# Designing a nanobody against a cyclophilin-like fold protein

The binder, a nanobody, covers a patch of strands and loops where aromatic side chains lie among charged ones, mostly acidic. This surface belongs to the target, a cyclophilin-like fold protein from Actinomycetes. All structures and binding outcomes here are computed, and none comes from an assay.

Target sequence: MVDVTLEEDNPTTRDLLTRLPTTLRLEEFAGREKIGYPSPGLIVEGSPGSDPEDGDLIYFTPWGNIGFYYDASGIDYSEKTIHLGSYDATPDQLAAFDDTDVTIEVVP

Starting binder: QLQLVESGGGLVQAGGSLRLSCTASGSTFVMGWFRQGPGKEREFVAVIVVSDGRAYYVDSVKGRFTISRDNAKNTLYLQMNSLKSEDTAVYYCAAEPDIKTREVYWGKGTRVTVSS

Modelled complex:
């Protein structure tokens, strides 16, 4: 179980919240992040970009994926990388979520 | 700077098959297909990660479409089977050449029309 904090109040985070609980299939991407594809894609208009950091939860608009960054070193600022929040997990905890379904939900 | 050239679009009857191709002018890290139907926004169809061949599809095409890549030719394919009228769209190839910038480049598109 991984704690996620939606730190931003933007159109994208508001959309994500309306869909919870939701299930995503998470996959390893490039040794940098775990990604999943919400369907349909999240609303992006009006949401600012970011320069991702380790521990960030983001939405990458061109591919429509949510990402859990654990190694953001060398990744540049992009207006297409929308910051959603942060998560509390080590890379080893995330390694267990390769090619698996996870459910994101609000906890009481 | 990265150039993507699609081909293989055309008119096909419902239930038919078509294969799209996209050739990239340089190295790619991830490649995929998007489509835009009449009066609709562009939507994700499928993506493939070049290094390990993992593919991901929008639910509406699972089991009917297959994305694949010929690494030697730097060419992306989309095999479309069991085509439906709702698959009518301009199909766009997309690619990222560089993981650091996360810059996405687009082709000009190839038109697919599925008639009933």
């Amino acid at each position: 179980m991984v704690d996620v904090t939606l730190e931003e109040d933007n159109p994208t985070t508001r959309d994500l919240l309306t869909r919870l609980p939701t299930t995503l299939r998470l996959e390893e991407f490039a040794g940098r992040e775990k990604i999943g594809y919400p369907s349909p894609g999240l609303i992006v208009e009006g949401s600012p970009g970011s320069d991702p950091e380790d521990g960030d939860l983001i939405y990458f608009t061109p591919w429509g994926n949510i990402g859990f960054y654990y190694d953001a070193s060398g990744i540049d600022y992009s207006e297409k990388t929308i910051h959603l929040g942060s998560y509390d997990a080590t890379p080893d905890q995330l390694a267990a979520f390769d090619d698996t379904d996870v459910t994101i939900e609000v906890v009481p | 700077q990265l150039q993507l050239v699609e081909s293989g679009g055309g008119l096909v009857q419902a239930g038919g098959s078509l294969r799209l191709s996209c050739t990239a002018s340089g190295s790619t890290f991830v490649m995929g297909w998007f489509r835009q139907g009449p009066g609709k926004e562009r939507e994700f169809v499928a993506v493939i990660v070049v290094s390990d061949g993992r593919a991901y599809y929008v639910d509406s095409v699972k089991g009917r479409f297959t994305i694949s890549r010929d690494n030697a030719k730097n060419t992306l394919y989309l095999q479309m089977n069991s085509l439906k009228s709702e698959d009518t769209a301009v199909y766009y190839c997309a690619a990222e050449p560089d993981i650091k910038t996360r810059e996405v480049y687009w082709g000009k598109g190839t038109r697919v029309t599925v008639s009933s």

Numbering is sequential along each chain, with no antibody scheme. Target residues are always marked as such; the rest are the binder's.

Initially, V30, F34, F44, V47, A94 and E96 surround target W63, while I99, K100 and R102 in the third binding loop (CDR3) reach target R32, D76 and E33, respectively. Each mutant is built on and compared with the baseline, the best design so far, and only an improvement is carried forward.

## E96R

Problem: Which direction does predicted binding move with E96R?

Solution: Sharply downward. E96 lies against target F60 and W63 and hydrogen-bonds to the latter; with arginine, no reliable complex emerges. A longer, positive side chain probably fits poorly here, and it cannot accept a hydrogen bond from tryptophan.

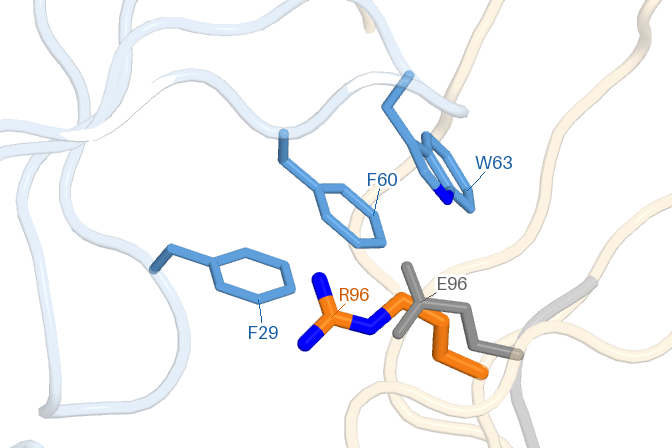
E96R is shown with the old side chain gray, the new one orange and target F29, F60 and W63 blue. The close-ups each come from a single predicted structure, whose polar contacts are dashed; a bond that most other predictions lack is treated as absent in the text.

## T101Y

Problem: Is T101Y tolerated without loss of predicted affinity?

Solution: Yes, with little change, so the baseline stays. T101 in CDR3 only grazes target D76 and S78. Tyrosine rests against target D76, but E96 loses its packing with target W63, possibly offsetting the gain.

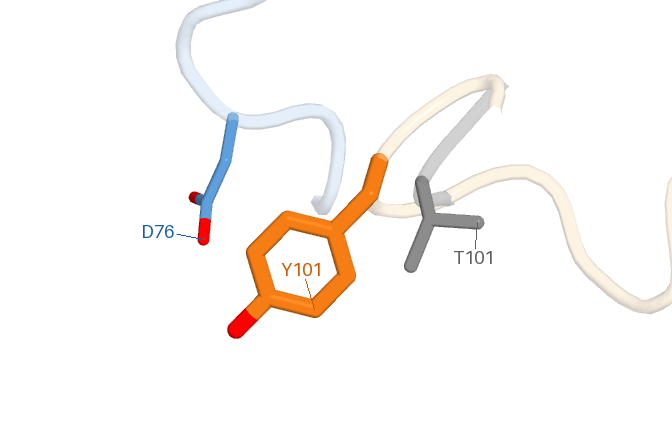
T101Y is shown with target D76.

## I99N

Problem: Is I99N a help, a hindrance or neither for predicted binding?

Solution: A help, and it enters the baseline. Isoleucine leans on target R32, whereas asparagine hydrogen-bonds to it, suggesting that a polar group suits this charged neighbor. R54 and K100 also gain salt bridges to target E27 and D76, respectively, although E96 loses its packing against the aromatic rings.

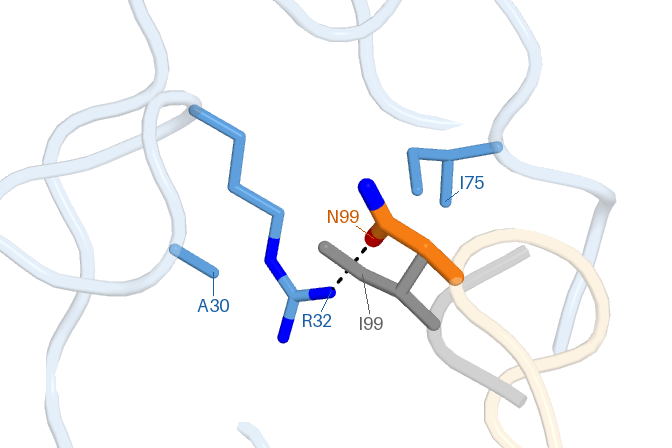
I99N is shown with target A30, R32 and I75.

## E96W and R102W

Problem: Relative to the baseline, is the E96W and R102W mutant modelled as tighter or looser?

Solution: Far looser. E96 hydrogen-bonds to target W63, while R102 forms a salt bridge with target E33 and a hydrogen bond to target Y69. The tryptophans leave the binder without a dependable placement, and this mutant alone cannot apportion the blame.

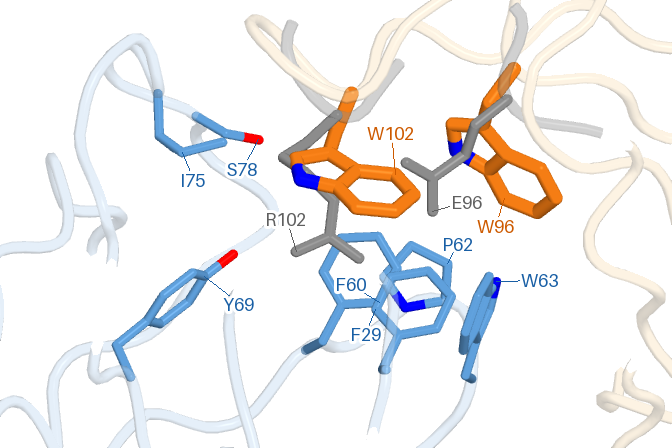
E96W and R102W are shown with target F60, W63 and Y69.

## V30A

Problem: Which way does computed binding move with V30A?

Solution: Downward. V30, in the first binding loop, touches target F29 and W63, but alanine only brushes target F29. The shorter side chain probably leaves these rings less well covered. The salt bridge from R54 to target E27 also disappears.

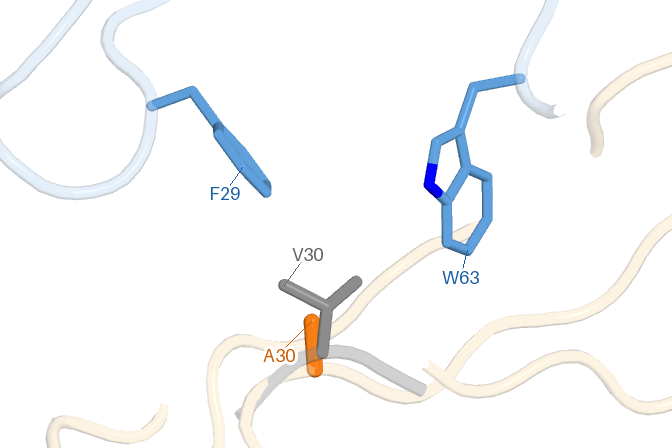
V30A is shown with target F29 and W63.

## E96W

Problem: Is E96W alone tolerated without loss of affinity?

Solution: No, much of the predicted affinity is lost, and no credible bound arrangement remains. Tryptophan is bulky and lacks glutamate's oxygens for hydrogen bonding to target W63; either could explain the loss.

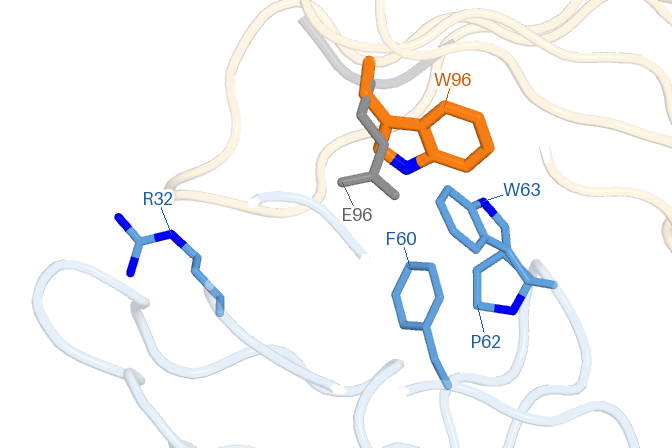
E96W is shown with target F60, P62 and W63.

## G32V

Problem: What is the predicted verdict on G32V: help, hindrance or neither?

Solution: A hindrance. G32, just past the first binding loop, scarcely meets target W63. Valine does press on that ring, but V30, F44 and V47 all lose contact with it. Glycine seems to leave room for the ring to settle among them, and new contacts elsewhere do not compensate.

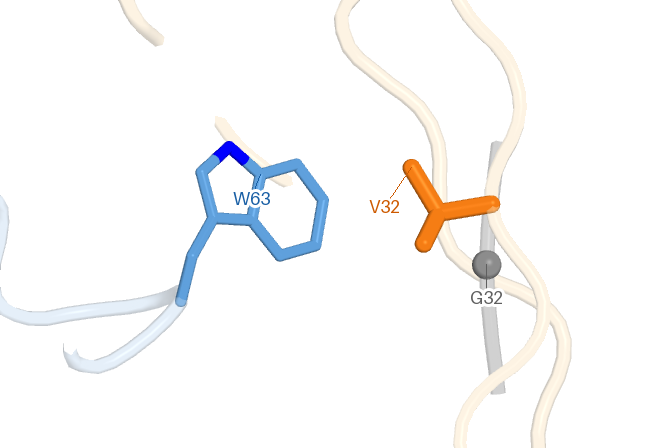
G32V is shown with target W63.

## R102T

Problem: Is R102T expected to bind more tightly or more loosely than the baseline?

Solution: Much more loosely. Despite the nearby positive charge of target R32, R102 lies along target R32, F60 and I75 and bonds to target E33 and Y69. Threonine gives no trustworthy complex, presumably because it has neither the reach nor the charge.

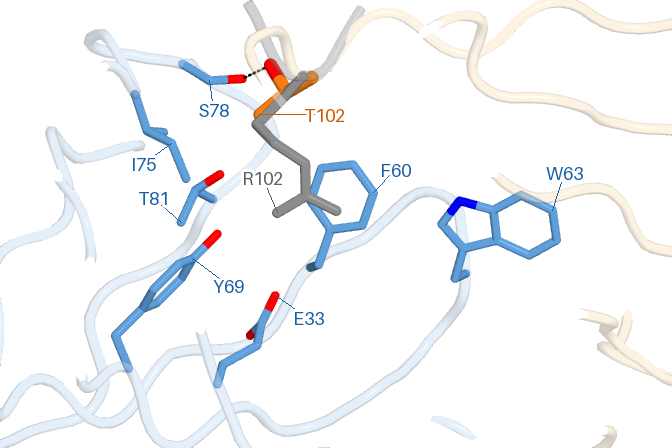
R102T is shown with target E33, F60, Y69 and I75.

## E96D

Problem: Which direction does predicted binding take with E96D?

Solution: Steeply downward, and the binder's placement becomes uncertain. Aspartate keeps the negative charge but is one methylene shorter. Charge alone therefore appears insufficient, and the carboxylate may need glutamate's length to reach target W63.

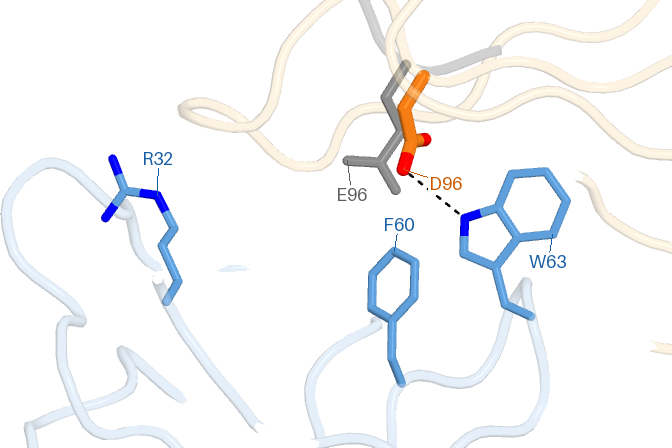
E96D is shown with target R32, F60 and W63.

## R102W

Problem: Is R102W alone tolerated without loss of affinity?

Solution: No, computed affinity falls greatly, with no reliable structure to inspect. Tryptophan offers a broad surface for packing but cannot replace arginine's salt bridge to target E33, a likely reason for the loss.

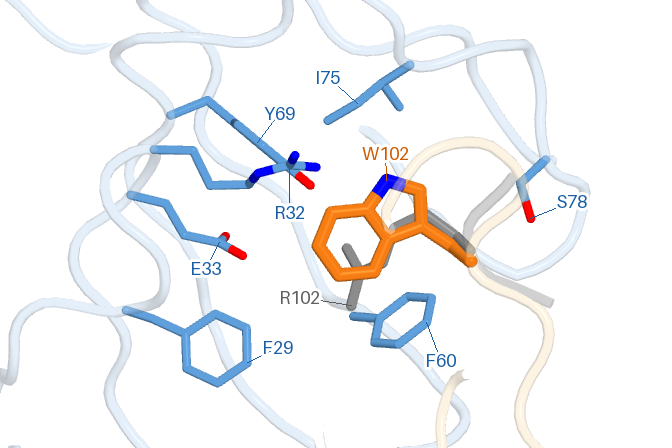
R102W is shown with target R32, E33, F60 and Y69.

## E96L

Problem: Does E96L help predicted binding, hinder it or do neither?

Solution: It hinders it severely, leaving no convincing complex. Leucine might seem suited to the rings of target F60 and W63, but its side chain cannot hydrogen-bond. The result suggests that glutamate's polar tip matters even in these aromatic surroundings.

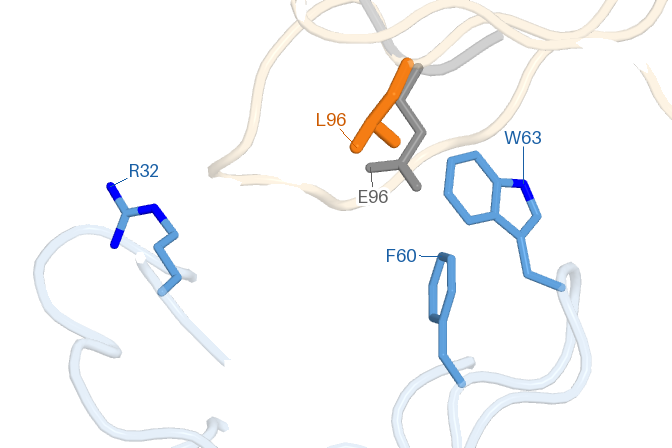
E96L is shown with target R32, F60 and W63.

## F29V and E96N

Problem: Is the F29V and E96N mutant modelled as tighter or looser than the baseline?

Solution: Far looser, with no settled binding geometry. In the baseline, the binder's first-loop F29 touches target A30, and E96 bonds to target W63. Short, neutral asparagine is a plausible culprit given the other substitutions at 96, but the smaller valine may contribute.

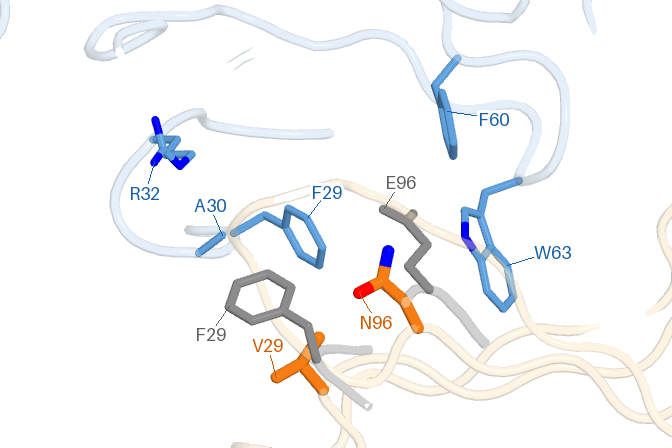
F29V and E96N are shown with target F29, A30, F60 and W63.

## A94M and R102I

Problem: Which direction does computed binding move with A94M and R102I?

Solution: Far downward. In the baseline, A94 at the base of CDR3 skims target W63, and R102 pairs with target E33. The mutant cannot be placed reliably. Losing arginine's charge and reach may be responsible, though this pair does not separate the substitutions.

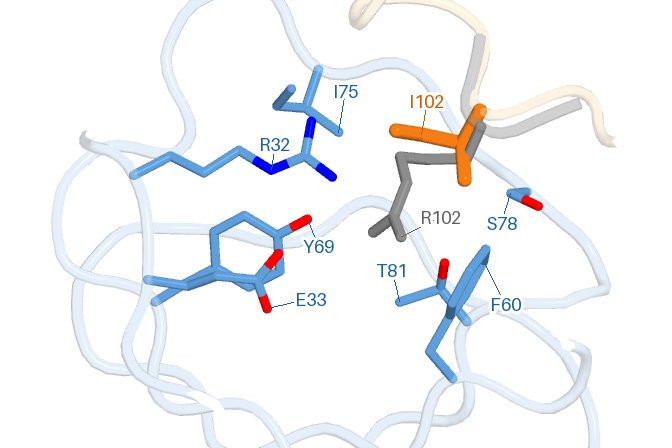
R102I is shown with target R32, E33, F60 and Y69.

## A94M

Problem: Is A94M alone tolerated without loss of affinity?

Solution: Yes, predicted affinity even improves, and A94M joins the baseline. Flexible methionine settles against target W63, apparently filling space that alanine leaves open. Other contacts shift: E41 gains a hydrogen bond to the backbone of target G41, while F44 leaves target W63. This result points to R102I as the cause of the preceding loss.

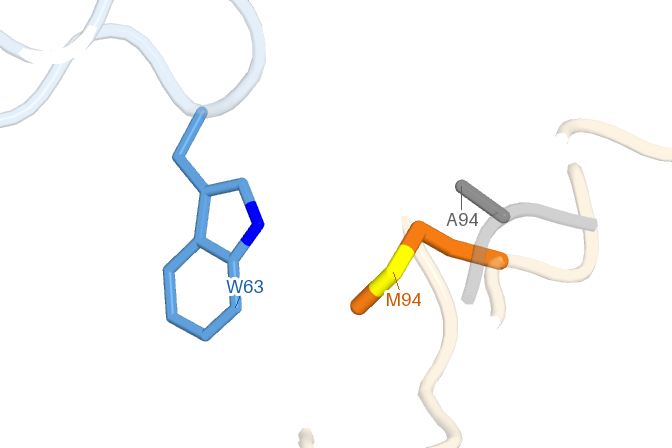
A94M is shown with target W63.

## V49I and R102E

Problem: Are V49I and R102E together a help, a hindrance or neither for predicted binding?

Solution: A major hindrance, yielding no dependable complex. V49, in the second binding loop, has only glancing contact with target F29 in the baseline. Glutamate at 102 probably repels target E33, which arginine attracts, although the effect of V49I is not isolated.

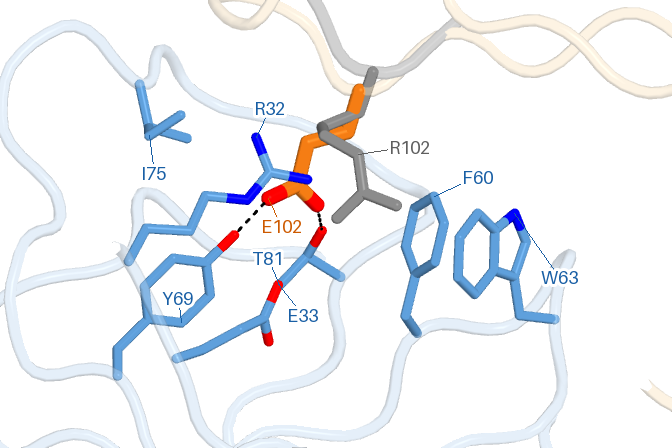
R102E is shown with target R32, E33 and F60.

## Y56M and N99E

Problem: Is the Y56M and N99E mutant predicted to be tighter or looser than the baseline?

Solution: Tighter, and both substitutions are carried forward. Y56, following the second binding loop, touches target E28 and F29 and hydrogen-bonds to the backbone of target A30. Methionine instead lies across target E27, F29 and I35, a partly hydrophobic patch that may suit it. E99 gives up asparagine's hydrogen bond and only grazes target R32 and I75, though its charge could complement that arginine. Neither substitution can be credited alone.

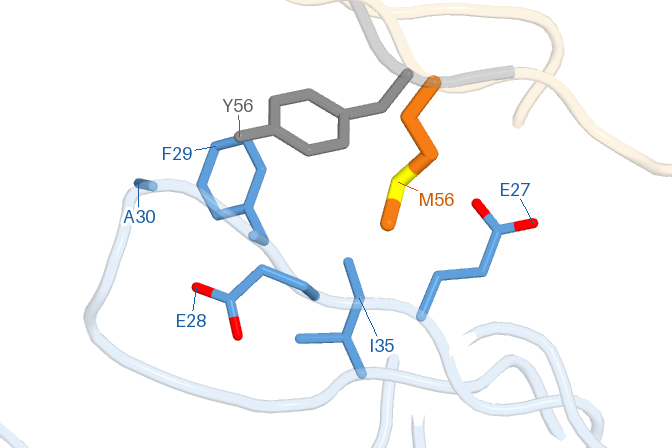
Y56M is shown with target E27, E28, F29, A30 and I35.

## M94W

Problem: Which way does predicted binding move with M94W?

Solution: Sharply downward. Both side chains contact target W63, but with tryptophan, V30 loses target F29 and W63, and D59 loses its salt bridge to target R25. The large, rigid ring probably crowds the site, outweighing gains such as a salt bridge from E99 to target R32.

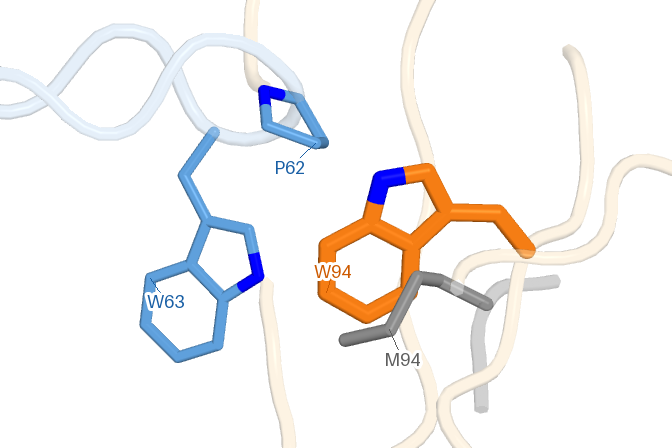
M94W is shown with target P62 and W63.

## E99L

Problem: Is E99L tolerated without loss of affinity?

Solution: No, predicted affinity drops. Leucine adds packing and a backbone hydrogen bond with target R32, which glutamate hardly contacts, so the contacts do not explain the result. Together with I99N, it suggests that this position prefers a polar side chain.

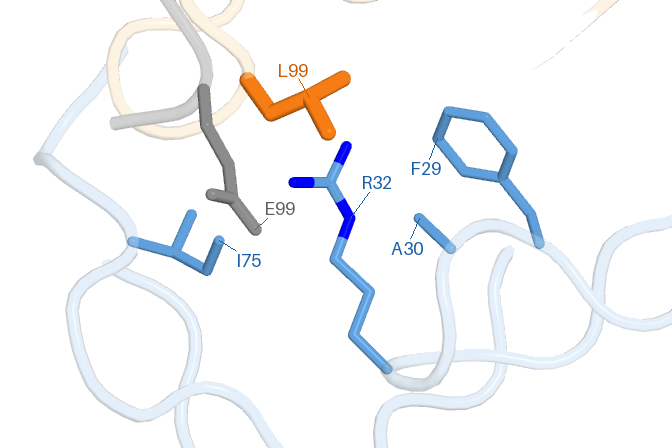
E99L is shown with target R32 and I75.

## R102Y

Problem: What is the predicted verdict on R102Y: help, hindrance or neither?

Solution: A large hindrance. Tyrosine fits against target F60, I75 and S78 and hydrogen-bonds to target Y69, while E99 gains a salt bridge to target R32. Arginine's salt bridge to target E33 is gone, however, and these contacts apparently cannot replace it.

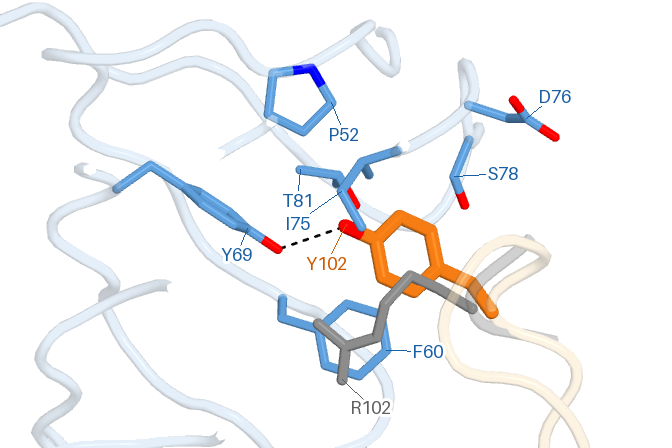
R102Y is shown with target F60, Y69, I75 and S78.

## The final design

The best design overall carries Y56M, A94M and I99E, the last reached by way of asparagine. It is predicted to bind far better than the starting design, with a confidently modelled interface.

Final binder: QLQLVESGGGLVQAGGSLRLSCTASGSTFVMGWFRQGPGKEREFVAVIVVSDGRAMYVDSVKGRFTISRDNAKNTLYLQMNSLKSEDTAVYYCMAEPDEKTREVYWGKGTRVTVSS

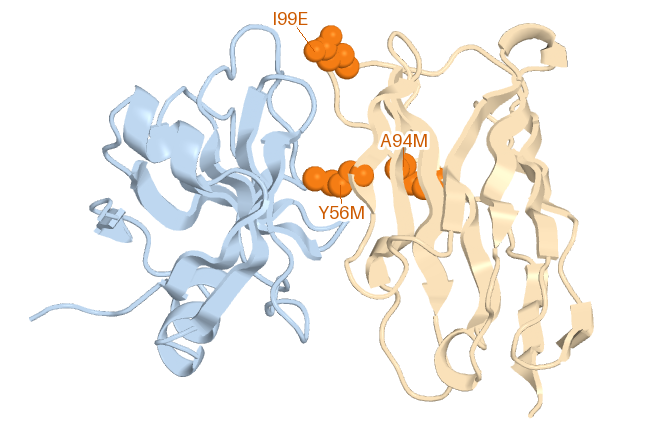
The whole final complex is shown with the target pale blue, the binder pale orange and the side chains that differ from the start as orange spheres.

## What this target wants from a binder

The predictions favor keeping E96 and R102 above all. Glutamate at 96 appears to have the length and chemistry needed to hydrogen-bond to target W63, and even aspartate does not stand in for it. Arginine at 102 combines packing against target F60 with a salt bridge to target E33. Every mutant that alters either position fares far worse.

Around target W63, the predictions favor closely fitted hydrophobic side chains: valine at 30 and methionine at 94, with glycine at 32 apparently leaving room. F34 and V47 also line this site. Methionine at 56, against target F29 and I35, is favored in combination with glutamate at 99, a position near target R32 where polar residues outperform hydrophobic ones.

They argue against shrinking 30 to alanine, filling 32 with valine, enlarging 94 to tryptophan or making 99 hydrophobic. A new contact seems to be a poor trade when it displaces neighbors from target W63 or sacrifices the salt bridge to target E33.